# Side-chain swaps in a nanobody against a bacterial histidine kinase

Target, a bacterial histidine kinase or one domain of it: MGRILAVDDEPDMLTLIKMIVEGYSDHQVTTTNNPMEVAELLTKERFDLIITDLKMPGMDGMELLELVKKYENDSLVLMLTAFGSMASAEEAVAKGAFDYISKPFRKEQLLLAIDKAMRWREMALQIKELQGKLEKE

Starting nanobody: QVQLQESGGGLVQAGGSLRLSCAASGTIFSEYILGWYRQAPGKERELVAGIFVDGRTNYADSVKSRFTISRDNAKNTVYLQMNSLKPEDTAVYYCAAVDEDIIGQMYWGQGTQVTVSS

The target site comprised a helical stretch (Asp12, Met13, Thr15, Leu16, Met19, Ile20, Glu22, Gly23, Tyr24), a loop (Pro104, Phe105, Arg106) and the helical residues Lys107 and Glu108. The nanobody's CDR1, CDR2 and framework faced the first stretch, while CDR3 reached both it and the loop. Numbering is sequential along each chain, without an antibody scheme.

Every structure and binding effect here was computed, not measured. Each round made swaps in the template, the best nanobody so far, and was compared with it.

1. Phe52Asn/Arg56Lys/Val98Ile was predicted to be strongly deleterious, and no reliable binding pose emerged. In the template, Phe52 of CDR2 lay against target Met19, Ile20 and Tyr24, Arg56 hydrogen-bonded to the target's Gly23 backbone, and Val98 of CDR3 touched target Leu16. Replacing a ring with a small amide on this nonpolar surface was a plausible cause, though not isolated.

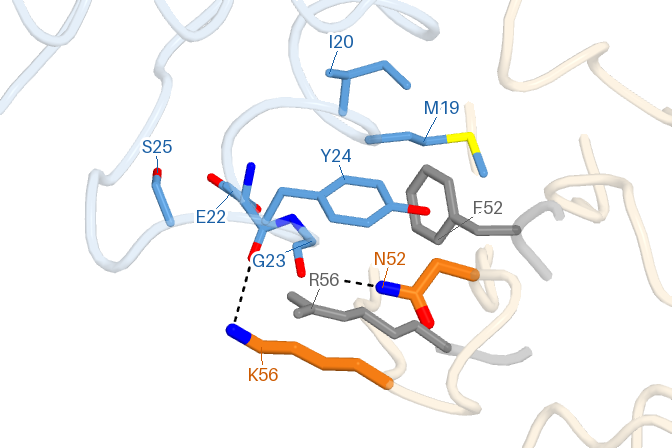
Phe52Asn and Arg56Lys near target Met19, Ile20, Gly23 and Tyr24, with old side chains gray, new ones orange and target residues blue. Only one of the repeated predictions is pictured each time, with dashes for its possible hydrogen bonds; some don't hold up in repeat predictions, and the text doesn't count them.

2. The calculation disfavored Ile33Phe/Val98Met. In CDR1, Phe33 met target Met19 instead of Ile20, while Met98 spread from target Leu16 onto Met19 and Ile20. New hydrogen bonds formed elsewhere, but others went, as did the salt bridge from binder Arg45 to target Asp12. Two larger side chains may have crowded the same patch.

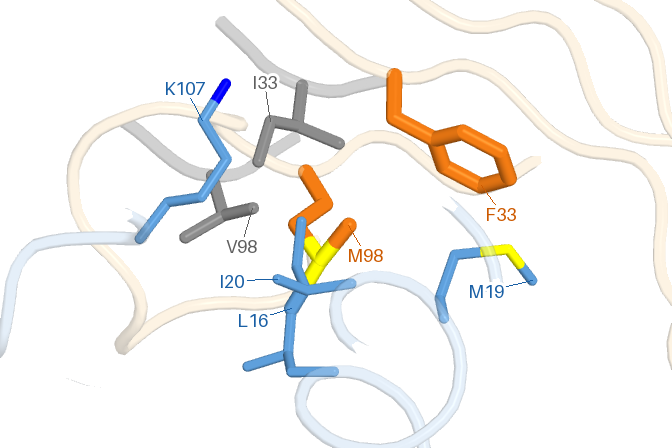
Ile33Phe and Val98Met beside target Leu16, Met19 and Ile20.

3. Phe52Glu/Arg56Ile was computed to be highly unfavorable, leaving the pose uncertain. The swaps put a charge where a ring had covered target Met19 and Ile20, and removed the side chain that bonded to target Gly23. Either could have been costly.

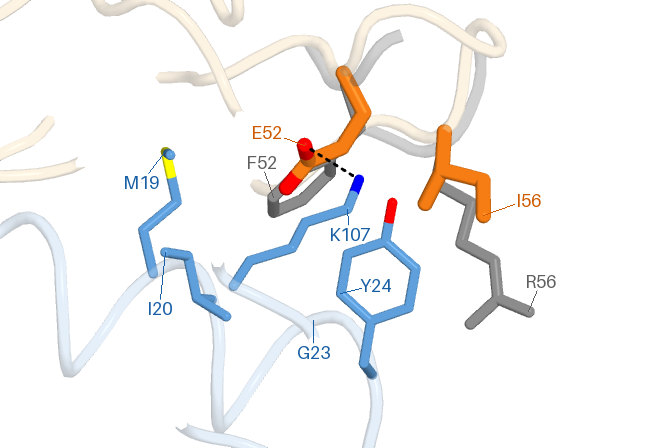
Phe52Glu and Arg56Ile near target Met19, Ile20, Gly23 and Tyr24.

4. Asn58Ser/Ile103Val/Met106Arg was predicted to be very harmful, again without a dependable pose. Asn58 of CDR2 had touched target Met19. In CDR3, Ile103 had bridged the target's helix and loop, and Met106 had rested on target Asp12 and Leu16. Arginine might pair with an aspartate, but its charge probably suited the neighboring leucine poorly.

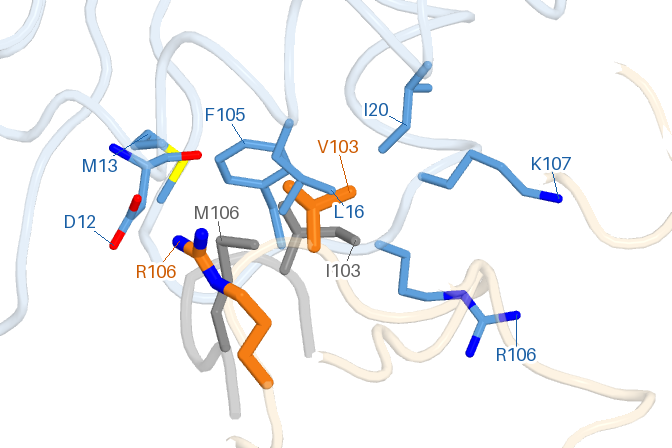
Ile103Val and Met106Arg near target Asp12, Leu16, Ile20 and Phe105.

5. Ile103Val/Gly104Glu was favored by the calculation and became the template. Val103 gave up contact with target Arg106 but kept Leu16, Ile20 and Phe105, including the backbone hydrogen bond to Phe105. Gly104 had only grazed target Met13, whereas Glu104 leaned on target Pro104. Binder Glu100 gained a hydrogen bond to target Tyr24, and the Arg45 salt bridge disappeared. Neither swap could be credited alone, but Val103 was evidently acceptable, which shifted suspicion in round 4 to its companions.

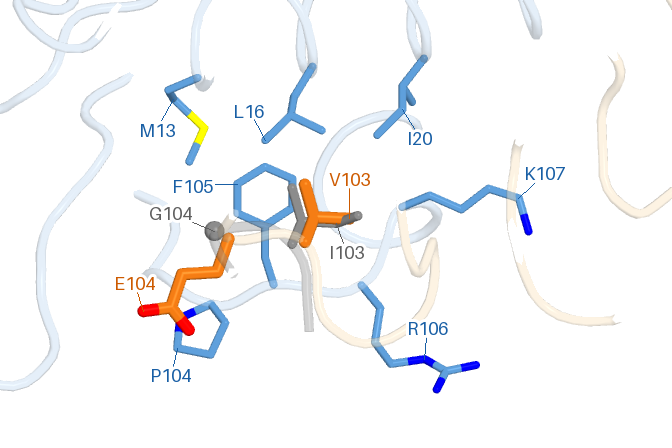
Ile103Val and Gly104Glu beside target Leu16, Ile20, Pro104 and Phe105.

6. Met106Leu alone was predicted to be beneficial and was carried forward. In this template, Met106 touched target Asp12, Thr15, Leu16 and Met19, and leucine kept all but Met19. The gain presumably came from a compact, less flexible side chain fitting the helix better, despite its shorter reach.

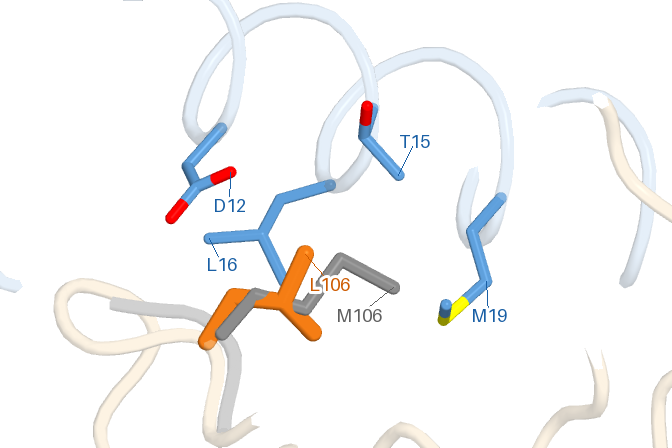
Met106Leu against target Asp12, Thr15, Leu16 and Met19.

7. The calculation strongly disfavored Phe52Leu/Asp54Gly/Val103Ile. Leu52 retained target Gly23 and Tyr24 but lost Met19, and Gly54 gave up the aspartate's faint contact with Tyr24. Ile103 kept its backbone bond to target Phe105, yet touched Lys107 instead of Leu16 and Ile20. Weaker coverage of the nonpolar helix face was a likely explanation.

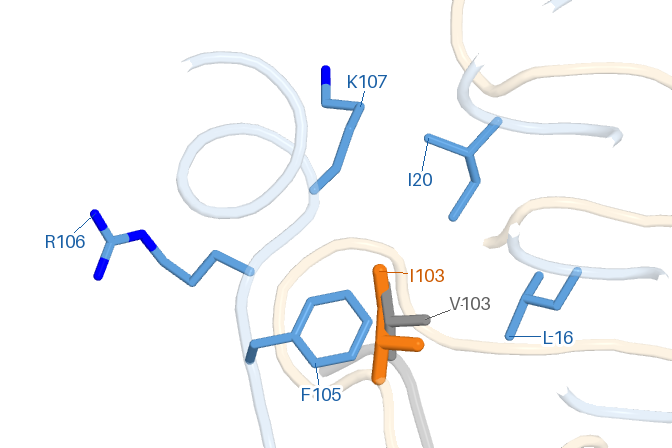
Val103Ile among target Leu16, Ile20, Phe105 and Lys107.

8. Asp101Ser/Glu104Asp was predicted to be neutral, so the template stayed. In CDR3, Ser101 removed a negative charge near target Glu108 and only brushed Phe105 and Arg106. Asp104 rested on target Pro104 as the longer glutamate had.

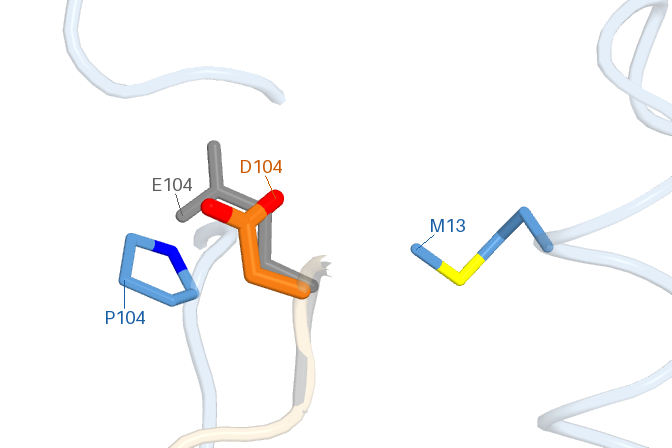
Glu104Asp near target Met13 and Pro104.

9. On its own, Asp101Ser was likewise predicted to be harmless, and it was not kept. Relieving the apparent repulsion with target Glu108 brought no clear gain, perhaps because water screened the charges. Read with round 8, this suggested that either acid served at binder position 104.

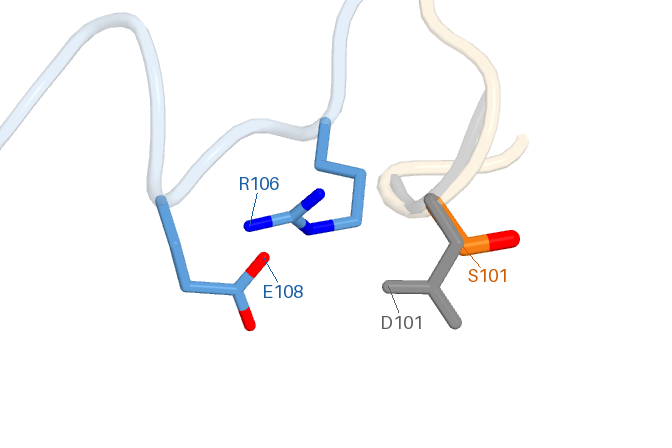
Asp101Ser near target Arg106 and Glu108.

10. Ile33Met/Phe52Tyr/Val98Ala was computed to be favorable, giving a new template. Met33 covered target Met19 and Ile20, where isoleucine had by then reached only Met19. Tyr52 preserved the ring's contacts with target Met19, Gly23 and Tyr24 and added a hydrogen bond to the Met19 backbone. Ala98 largely withdrew from target Leu16, possibly making room for Met33. The individual contributions remained unresolved.

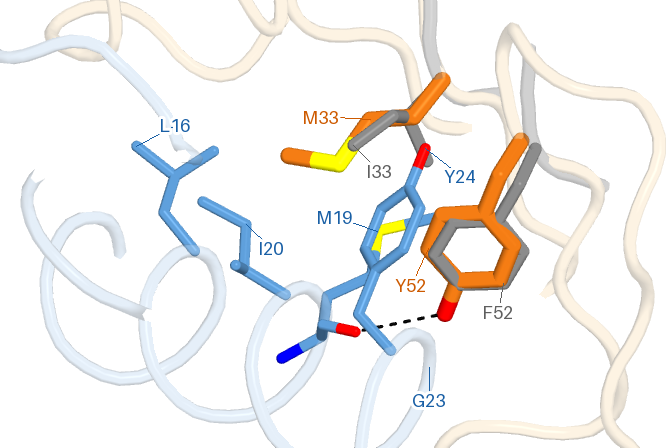
Phe52Tyr and Ile33Met beside target Met19, Ile20, Gly23 and Tyr24.

11. Asp101Tyr was predicted to be neutral and was set aside. The charge near target Glu108 vanished, but the large ring merely skimmed Phe105, Arg106 and Glu108. Like serine, it found little to grip at this edge of the site.

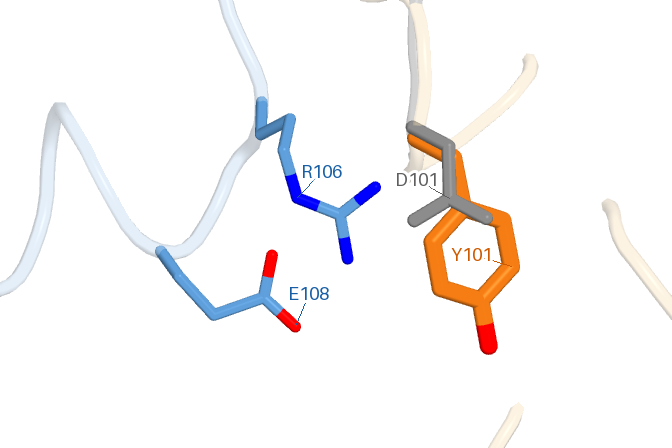
Asp101Tyr near target Arg106 and Glu108.

12. Tyr52Thr/Leu106Met was predicted to be severely deleterious. Thr52 still touched target Gly23 and Tyr24 but lost both the packing and the hydrogen bond at Met19. Met106 reached target Met19 again, undoing the helpful swap of round 6. Both changes probably contributed.

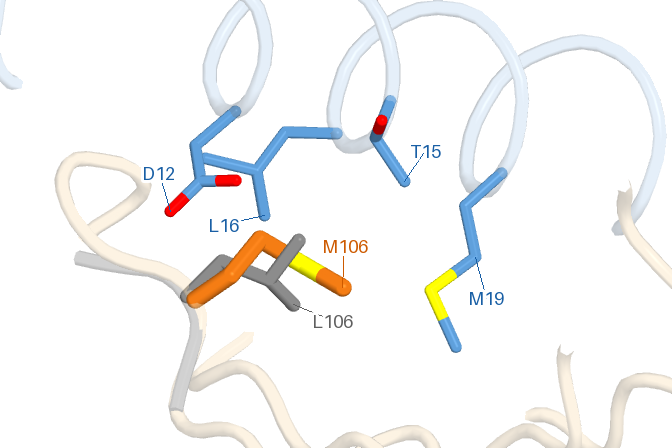
Leu106Met against target Asp12, Thr15, Leu16 and Met19.

13. Asp54Tyr/Leu106Arg was heavily disfavored by the calculation, with no trustworthy pose. Asp54 had scarcely met target Tyr24, whereas Leu106 had sat against target Asp12, Thr15 and Leu16. As in round 4, arginine at 106 accompanied loss of the pose, which implicated it without clearing Tyr54.

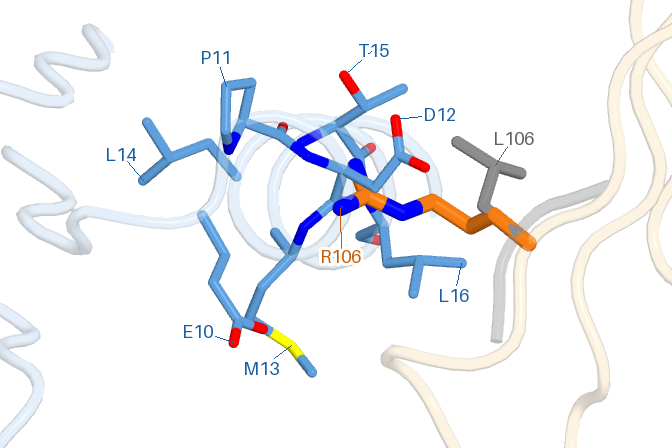
Leu106Arg, laid onto the template's pose, near target Asp12, Thr15 and Leu16.

14. The single swap Met33Lys was predicted to be harmful. Lysine kept target Met19 but lost Ile20, and the backbone bond to target Lys107 passed from binder Glu100 to Asp101. The two side chains are similar in length, so a charged tip on a hydrophobic patch was the likely problem.

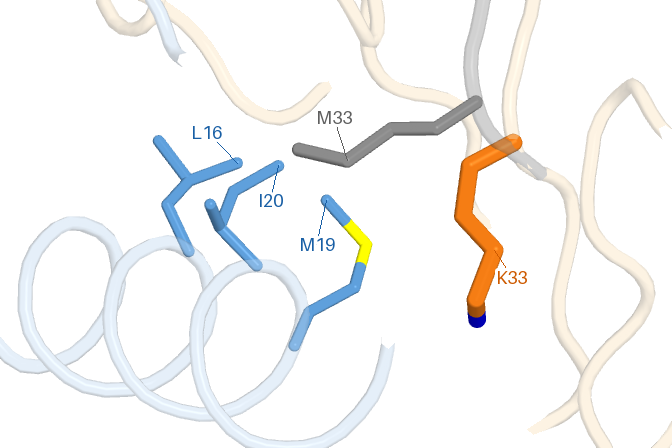
Met33Lys beside target Leu16, Met19 and Ile20.

15. For Arg56Gly/Leu106Phe, the computed effect was very unfavorable. Glycine abandoned the arginine's packing on target Tyr24. Phe106 kept the leucine's partners and added target Met19, as methionine had. Lost support at Tyr24, excess bulk at 106, or both could have been responsible.

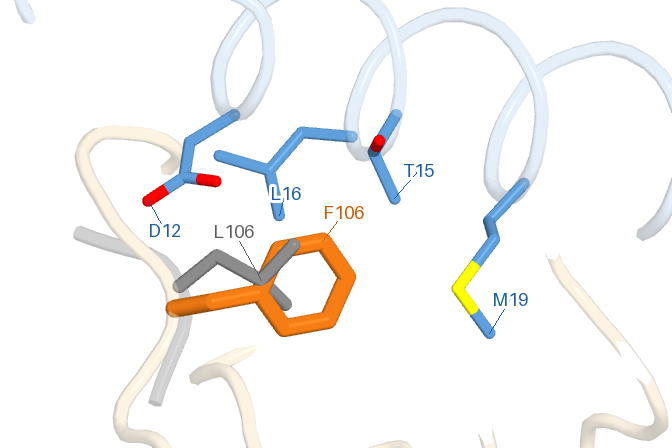
Leu106Phe against target Asp12, Thr15, Leu16 and Met19.

16. Gly35Met/Asp54Asn/Ile102Leu was predicted to be deleterious. Met35 of CDR1 and Asn54 made fuller contact with target Met19 and Tyr24, respectively, and Leu102 of CDR3 stayed on target Pro104. However, binder Tyr37 left target Thr15, and Arg56 left Tyr24. The added bulk may have displaced neighbors, but the contacts did not settle the cause.

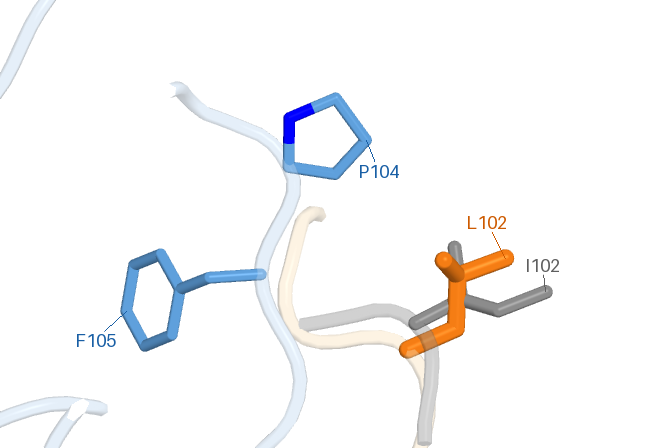
Ile102Leu near target Pro104 and Phe105.

17. Ile102Lys was predicted to be harmless but no improvement, and it was not adopted. Lysine lay on target Pro104 as isoleucine had, presumably using its hydrocarbon stem while its charge stayed in water.

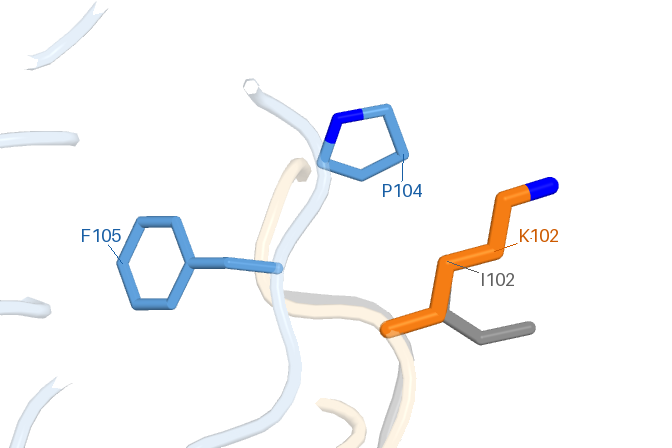
Ile102Lys near target Pro104 and Phe105.

The best design was the template from round 10, carrying Ile33Met/Phe52Tyr/Val98Ala/Ile103Val/Gly104Glu/Met106Leu. It was predicted to be far better than the starting nanobody, with a confidently modelled interface.

Final nanobody: QVQLQESGGGLVQAGGSLRLSCAASGTIFSEYMLGWYRQAPGKERELVAGIYVDGRTNYADSVKSRFTISRDNAKNTVYLQMNSLKPEDTAVYYCAAADEDIVEQLYWGQGTQVTVSS

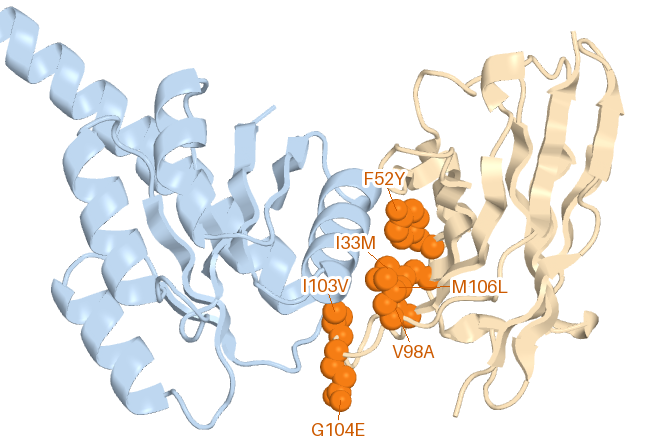
The whole final complex, with the target pale blue, the binder pale orange and side chains that differ from the start as orange spheres.

The predictions favored close-fitting, uncharged coverage of target Leu16, Met19 and Ile20. In the binder, that meant flexible, nonpolar methionine at 33, a ring at 52 (tyrosine also bonded to the target backbone), valine at 103 and compact leucine at 106, with a small alanine at 98. Of these choices, only leucine at 106 and methionine over lysine at 33 were supported by single swaps.

Around that core, binder Glu100 hydrogen-bonded to target Tyr24 and formed a salt bridge with Lys107, while the backbones of Glu100 and Val103 paired with target Lys107 and Phe105. Binder Arg56 lay on target Tyr24, and framework Tyr37 and Trp108 met target Thr15 and Asp12. Binder positions 101 and 102 tolerated quite different side chains, and 104 accepted either acid.

The calculation argued against lysine at 33 and, from combined swaps only, against losing the ring at 52, replacing Arg56, placing arginine or phenylalanine at 106, or enlarging 33 and 98 together.